Scientist: What is the target, and where is its site?

Colleague: It is the EIIA component of an ascorbate-specific phosphotransferase system from Bacillota. The site combines helix, strand and loop residues, many hydrophobic. All structures and binding changes here are computed, not measured.

Scientist: The target sequence is MQIVAKENIRLGVRAAGWEEAIREAGRLLLQSGQIREAYIDHMIQSVKTLGPYIVIIPGVAIAHARPDETVLAEGVSVITLEKAVAFGNPDNDPVDIVWAFAARSNNGHLETIARLSRFLENDRDLALLRQASDADFAYRLINRTAQP

The starting nanobody is QVQLVESGGGLVQAGGSLRLACIASGRGFSSLGMAWFRQAPGKEREFVAAITSSGGSTYYGESVKGRFTISRDNAKNTVYLQMNRLKPEDTAVYFCAATDFLNAFLPDEGYHRFWGQGTQVTVSS

Here is the predicted structure of the unmutated complex.
């Protein structure tokens, strides 16, 4: 079982700010048929409402929203940004890696979240992802830690 | 395993203040992100406030921002919710919850592994 499908990885994305970065990560889930467009708006609204809680370690954000009818299938996407953007998190800005996460239930996709957490703890692998220019390499890098 | 027990609830007039406490027993409190949720009769459970395991960042639901303050004391295995300028709309059972998942999920009730039994807060007009 993989953390992220290869078609849901896009490297070197240009975004003018954090809203656009979330839209670009969400667009991968939209194009893969996993969400409706409104789910992207829900993810952005969550940050507007609660602040940049989704920026969890230096340079990394995990965008998501409460599951509802706008989630068609569970999924994860990731983008790296050509130029890091500010989300407004004083400890962890600027962000150059944005994950988007969609679940069909309030506690869905727990195993994937656990595997993503283990990947993010590996400073070397995270640095390799930041430098990646080849989507196949990024795919293999991220998913090699999906095993227990 | 962590067990959570809330205290400090009660009846208070609108405009008043209460301080809730949540005491954890068991191991690993300092590694857990903590949150408060509330549920009014006939309504879905609502996110109130969260604090990271280190205490370095705090987050608030829109309806309580500016009025409520979450804090933690890792030496006492306790998380607090200071509630000021209380309104009748704040009437609810308040639950303490804890998670060992990523901080991005602190506001999401489904990702909290440990829950207290709740304490009633009633705000009269």
């Amino acid at each position: 079982m993989q953390i992220v499908a290869k078609e849901n990885i896009r490297l070197g994305v240009r975004a003018a700010g954090w809203e656009e970065a979330i839209r670009e990560a969400g667009r991968l889930l939209l194009q893969s048929g996993q969400i409706r467009e409104a789910y992207i708006d829900h993810m952005i609204q969550s940050v507007k409402t609660l602040g940049p809680y989704i920026v969890i370690i230096p340079g990394v954000a995990i965008a998501h929203a409460r599951p509802d009818e706008t989630v068609l299938a569970e999924g994860v996407s990731v983008i790296t940004l050509e130029k890091a953007v500010a989300f407004g998190n004083p400890d962890n800005d600027p962000v150059d890696i944005v994950w988007a996460f969609a679940a069909r239930s309030n506690n869905g996709h727990l195993e994937t979240i656990a595997r993503l957490s283990r990947f993010l703890e590996n400073d070397r692998d995270l640095a390799l992802l930041r430098q990646a220019s080849d989507a196949d390499f990024a795919y293999r890098l991220i998913n090699r830690t999906a095993q227990p | 395993q962590v067990q959570l027990v809330e205290s400090g609830g009660g009846l208070v007039q609108a405009g008043g203040s209460l301080r809730l406490a949540c005491i954890a027993s068991g191991r690993g409190f300092s590694s857990l992100g903590m949150a408060w949720f509330r549920q009014a009769p006939g309504k879905e459970r609502e996110f109130v406030a969260a604090i990271t395991s280190s205490g370095g960042s705090t987050y608030y639901g829109e309806s309580v921002k500016g009025r409520f303050t979450i804090s933690r004391d890792n030496a006492k295995n306790t998380v607090y919710l200071q509630m000021n300028r209380l309104k009748p709309e704040d009437t609810a059972v308040y639950f303490c919850a804890a998670t060992d998942f990523l901080n991005a999920f602190l506001p999401d009730e489904g990702y909290h592994r440990f829950w207290g039994q709740g304490t009633q807060v009633t705000v009269s007009s």

Numbering each chain sequentially, how do they meet?

Colleague: Mostly through the binder's CDR3, which lies against target Ile62, His64 and Ile113. Framework Phe47 touches target Leu50, and CDR2 Tyr59 touches target Tyr53.

Scientist: What does Gly56→Leu/Ala104→Leu/Gly110→Tyr do, across CDR2 and CDR3?

Colleague: Computed binding drops sharply, with no reliable pose. In the starting design, Ala104's backbone hydrogen-bonds to target His64, and both glycines only graze the target. Larger side chains may not fit.

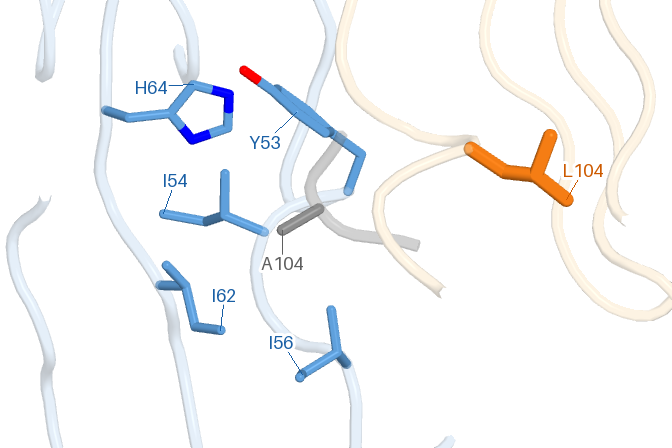
Binder Ala104→Leu on the earlier pose near target Ile62 and His64, with the old side chain gray, the new orange and target residues blue. Here and below, any dashes link polar atoms that lie close in one sampled model; the text goes by what most predictions agree on, which may be fewer bonds.

Scientist: And Gly55→Lys in CDR2 with Phe101→Tyr in CDR3?

Colleague: Computed binding goes up, making this mutant the incumbent. Lys55 reaches target Asp91, a plausible partner for a positive side chain, where glycine had no steady contact. Binder Tyr101 keeps target Leu110 but gives up Ile113, which binder Leu102 picks up. Either substitution could be responsible.

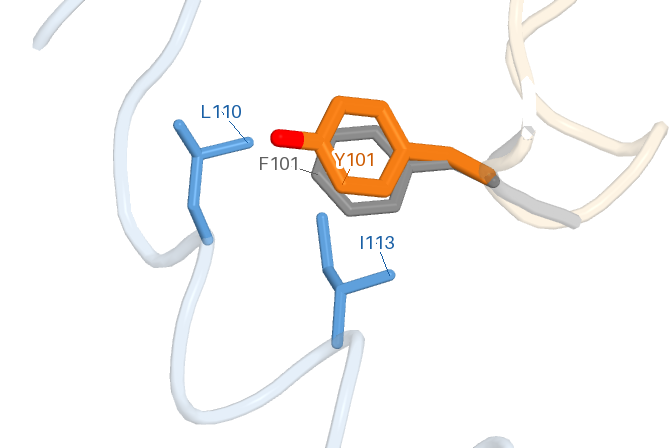
Binder Phe101→Tyr beside target Leu110 and Ile113.

Scientist: How about Tyr59→Arg/Ala104→Leu/Gly110→Tyr?

Colleague: It sends computed binding far down, and no convincing pose emerges. Arginine replaces the ring resting on target Tyr53, but the two CDR3 substitutions also appeared in the first mutant, so they may be the problem.

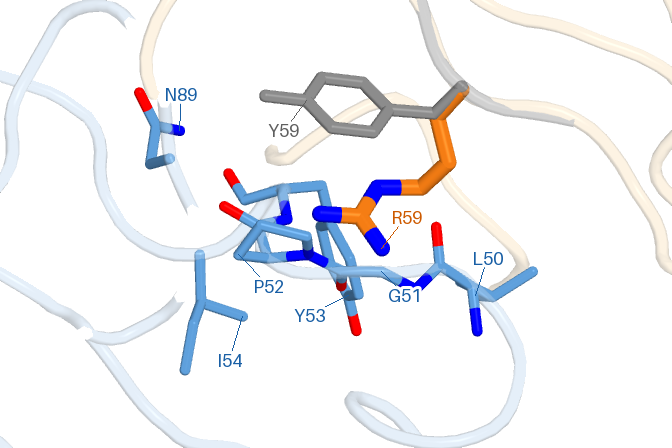
Binder Tyr59→Arg on the earlier pose near target Pro52 and Tyr53.

Scientist: What of Ser57→Lys/Tyr59→Asn in CDR2, with Glu109→Ser in CDR3?

Colleague: Computed binding falls steeply, and the pose is uncertain. Ser57 and Glu109 only brush target Asp91 and Arg66, respectively, so removing Tyr59's aromatic contact is a reasonable suspect.

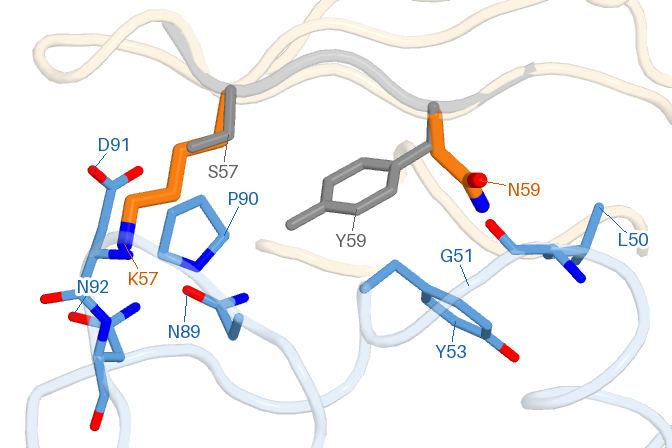
Binder Ser57→Lys/Tyr59→Asn on the earlier pose near target Tyr53 and Asp91.

Scientist: What happens with Thr99→Asp/Asp108→Phe/Gly110→Glu, all in CDR3?

Colleague: Computed binding rises, and all three carry forward. Phe108 trades aspartate's hydrogen bond to target His64 for packing along His64, Ala65 and Arg66. Glu110 forms a salt bridge with target Arg66, lies against Pro67 and makes a backbone hydrogen bond to His109. Binder Tyr101 moves from target Leu110 to Ile113 and Ala114, while position 99 still has no steady contact. The added packing and charge pairing probably help, though neither is isolated.

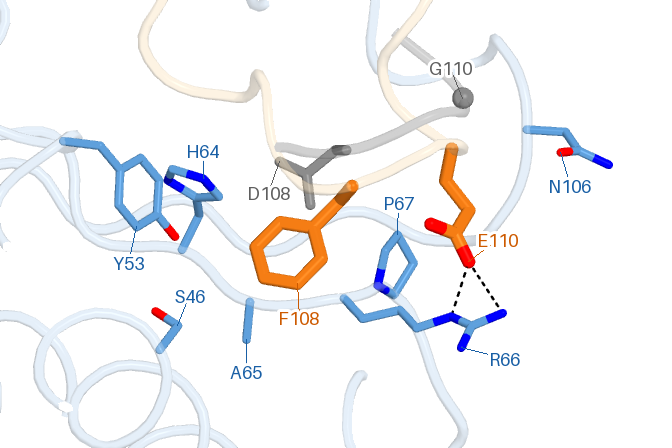
Binder Asp108→Phe/Gly110→Glu with target His64, Ala65, Arg66 and Pro67.

Scientist: And Glu109→Arg/Arg113→Ile in the same loop?

Colleague: Computed binding holds about level, so the incumbent stays. Ile113 touches target Leu110 as the arginine did. Arg109 puts like charge near target Arg66, and binder Ser57 loses a hydrogen bond to target Asp91, without evident net cost.

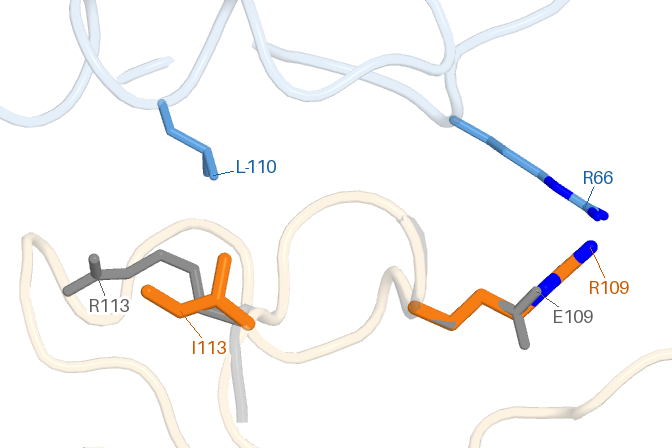
Binder Glu109→Arg/Arg113→Ile near target Arg66 and Leu110.

Scientist: What comes of Tyr101→Phe/Glu110→Pro/Tyr111→Phe in CDR3?

Colleague: A large drop in computed binding. Pro110 keeps the backbone bond but loses the salt bridge to target Arg66. Phe111 packs as before but lacks the hydroxyl to bond with target Ala65's backbone. Binder Phe101 stays on target Ile113, exchanging Ala114 for Ser117. The lost polar contacts seem the likeliest cause.

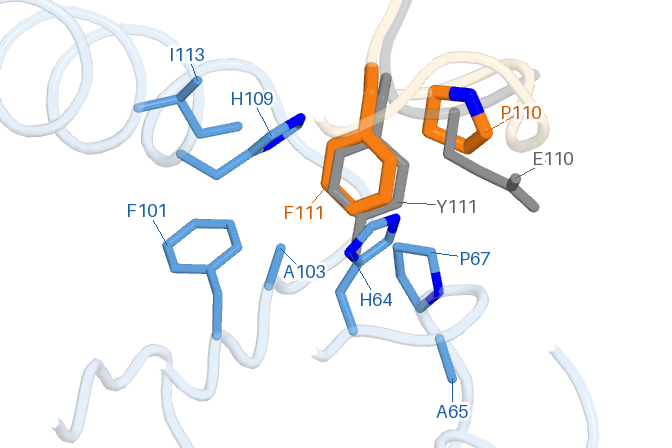
Binder Glu110→Pro/Tyr111→Phe with target Ala65, Pro67 and His109.

Scientist: How does CDR2 Ser57→Arg with CDR3 Phe105→Leu fare?

Colleague: Computed binding goes down. Phe105 sits against target Ile62, His64, Phe101 and Ile113, whereas leucine makes no lasting contact. Arg57 touches target Ile57 in place of serine's bond to Asp91. The pose shifts, and binder Phe47 and Lys55 lose their partners. Hydrophobicity alone may not replace the ring.

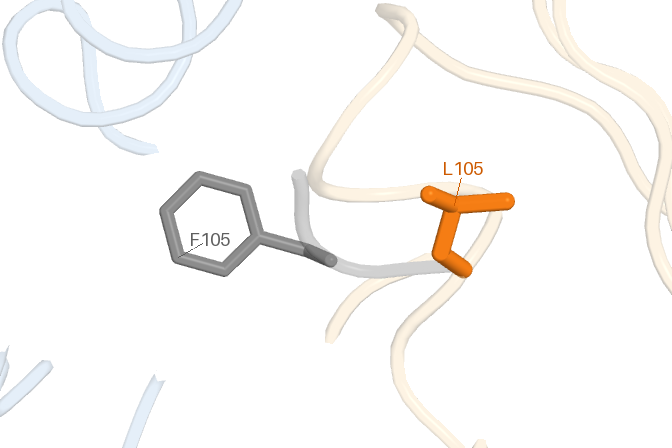
Binder Phe105→Leu, with the old binder laid onto the new pose and no target residue close enough to draw.

Scientist: And Phe105→Asp/Arg113→Met in CDR3?

Colleague: Computed binding plunges, leaving no dependable pose. Aspartate would put a charge in Phe105's largely hydrophobic pocket, which is probably costly. Methionine, replacing arginine beside target Leu110, seems the milder change.

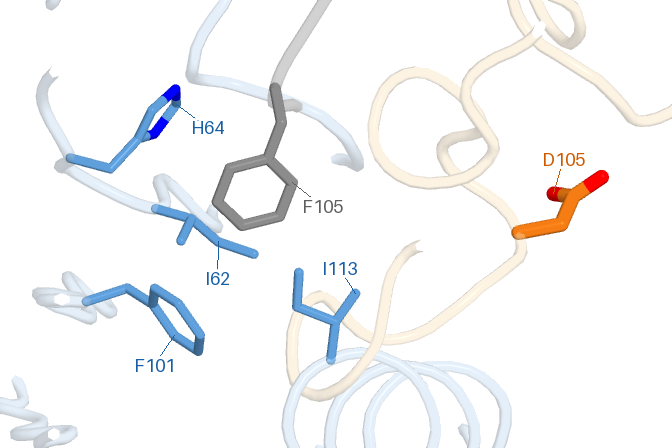
Binder Phe105→Asp on the earlier pose among target Ile62, His64, Phe101 and Ile113.

Scientist: What about Arg113→Gln alone?

Colleague: There is essentially no change in computed binding, and the incumbent remains. Glutamine lets go of target Leu110, and binder Ser57's bond to target Asp91 disappears, so both contacts look dispensable.

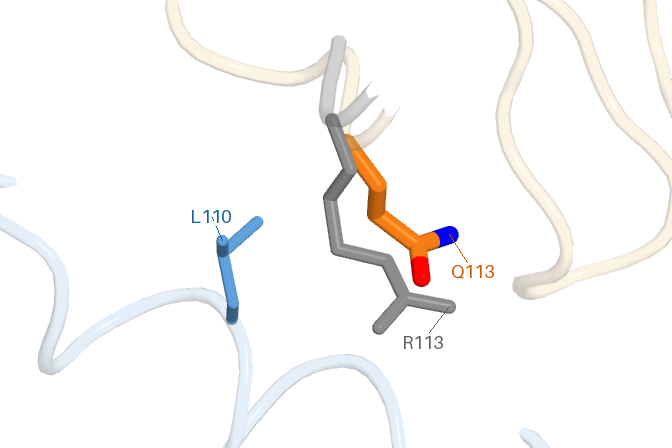
Binder Arg113→Gln near target Leu110.

Scientist: What does Lys55→Arg/Tyr59→Ser in CDR2 do with Pro107→Lys in CDR3?

Colleague: Computed binding goes down a long way. The pose shifts: Arg55 leaves target Asp91, Ser59 hardly reaches target Tyr53, and binder Phe47 loses target Leu50. Lys107 still meets target Leu50 and Tyr53, but a flexible, charged residue may suit them less than proline's rigid ring.

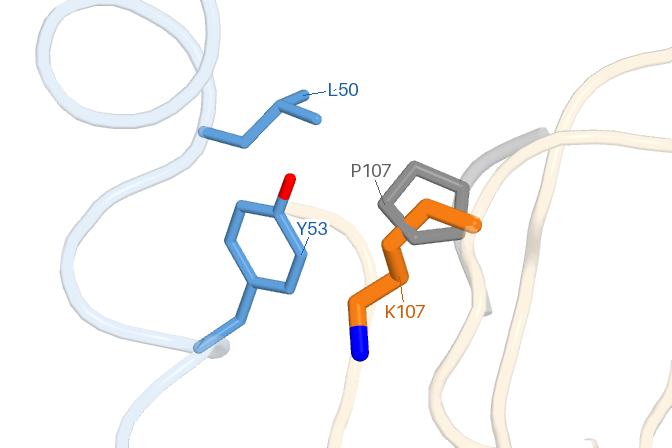
Binder Pro107→Lys against target Leu50 and Tyr53.

Scientist: And His112→Leu in CDR3?

Colleague: Up goes computed binding, and this becomes the incumbent. Neither residue steadily touches the target, and binder Tyr111 actually loses target Ile113, so the contacts don't explain it. An effect on loop shape is possible.

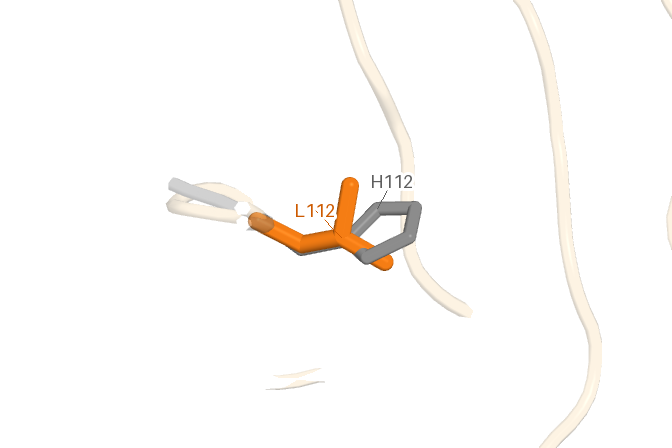
Binder His112→Leu, with no target residue close enough to draw.

Scientist: What about Phe108→His/Glu110→Ile in that loop?

Colleague: Computed binding declines steeply. In the incumbent, Phe108 spans target Ser46, Tyr53, His64, Ala65 and Arg66. Histidine keeps only Tyr53, adding a hydrogen bond to it. Ile110 retains target Pro67 and the backbone bond, and touches Ser105, but cannot pair with Arg66. Both substitutions abandon that arginine, which may explain the loss.

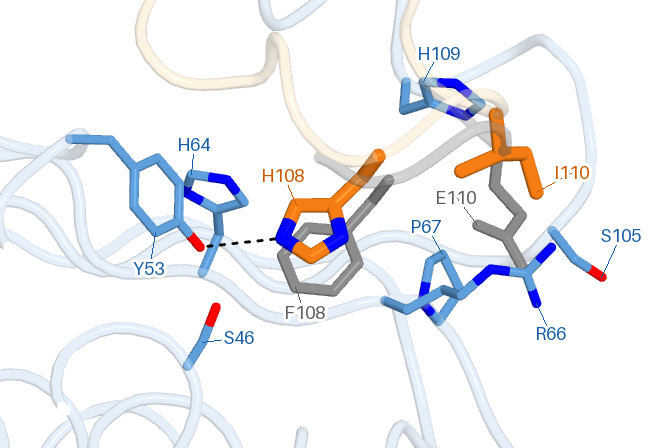
Binder Phe108→His/Glu110→Ile with target Tyr53, Arg66 and Pro67.

Scientist: How does Tyr59→Ile/Phe105→Thr/Pro107→Ser, across CDR2 and CDR3, compare?

Colleague: Its computed binding is far lower. Ile59 keeps target Tyr53 but loses Pro52, Thr105 retains only His64 from the pocket, and Ser107 scarcely meets target Leu50 and Tyr53. The smaller side chains apparently leave too much hydrophobic surface uncovered.

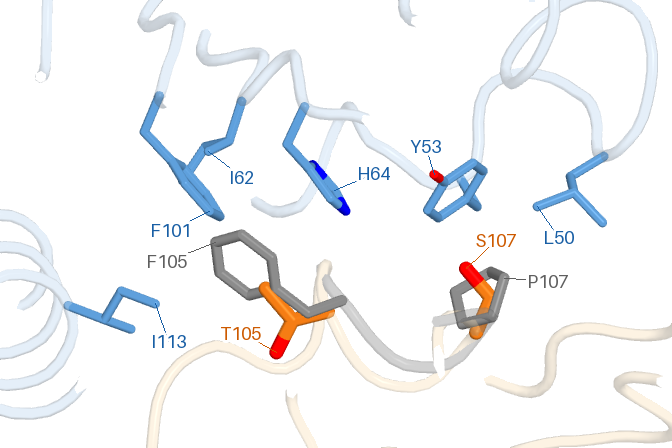
Binder Phe105→Thr/Pro107→Ser with target Leu50, Tyr53, Ile62 and His64.

Scientist: And Leu102→Gln/Tyr111→Phe in CDR3?

Colleague: Those lower computed binding. Leu102 covers target Ile62, Ile113, Leu116 and Ser117, while polar glutamine keeps only Ser117 and moves toward Ile56 and Leu120. Phe111 keeps most of its packing but again loses the bond to target Ala65. Either change could account for the decline.

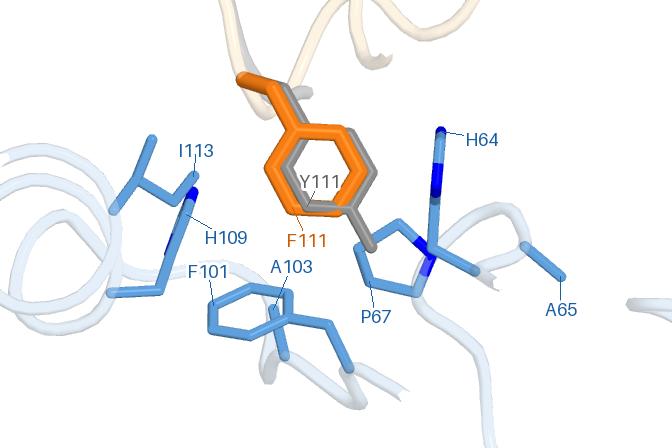
Binder Tyr111→Phe with target His64, Ala65, Pro67 and His109.

Scientist: What does Tyr111→Val do by itself?

Colleague: Computed binding drops heavily, with no trustworthy pose. Tyrosine nestles among target His64, Pro67, Phe101, Ala103 and His109 while bonding to Ala65's backbone. Valine has neither the reach nor the hydroxyl, and here the loss traces to one substitution.

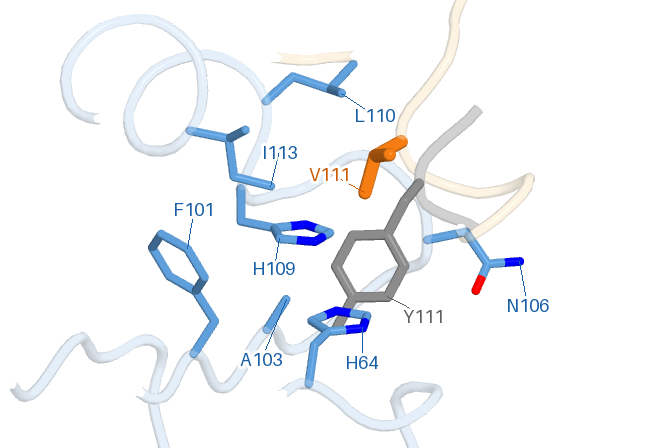
Binder Tyr111→Val near target His64, Phe101, Ala103 and His109.

Scientist: Which design comes out best overall?

Colleague: The one carrying Gly55→Lys/Thr99→Asp/Phe101→Tyr/Asp108→Phe/Gly110→Glu/His112→Leu. Its computed binding is far above the start's, and its interface is confidently predicted.

Its sequence is QVQLVESGGGLVQAGGSLRLACIASGRGFSSLGMAWFRQAPGKEREFVAAITSSKGSTYYGESVKGRFTISRDNAKNTVYLQMNRLKPEDTAVYFCAADDYLNAFLPFEEYLRFWGQGTQVTVSS

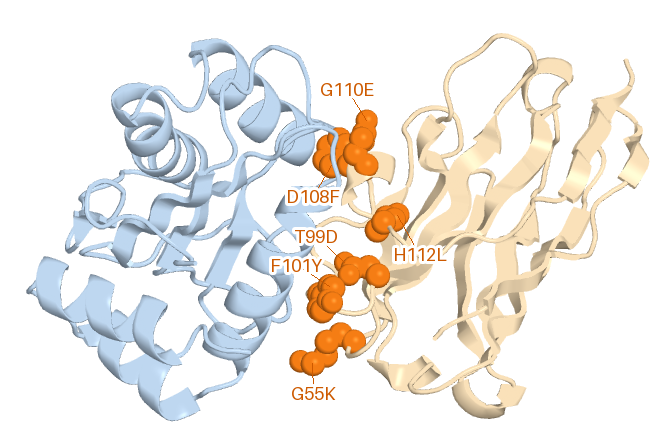
The final complex, with the target pale blue, the binder pale orange and side chains that differ from the start as orange spheres.

Scientist: So what does this target want from a binder?

Colleague: The predictions favor a largely hydrophobic CDR3 with well-placed polar groups. Binder Tyr111 has the clearest support, supplying a ring and a hydroxyl near target Ala65. Most other preferences are inferred from combined substitutions: Phe105 in the pocket by target Ile62 and Phe101, binder Leu102 and Tyr101 against the helix bearing target Ile113, and binder Phe108 and acidic Glu110 around target Arg66.

They also favor binder Tyr59 and Pro107 over target Tyr53, Lys55 near target Asp91, and leucine at binder position 112, while position 113 looks tolerant. Avoid shrinking the aromatic anchors, putting charge at binder position 105, giving up the Arg66 salt bridge, or adding bulk at binder positions 104 and 110 together.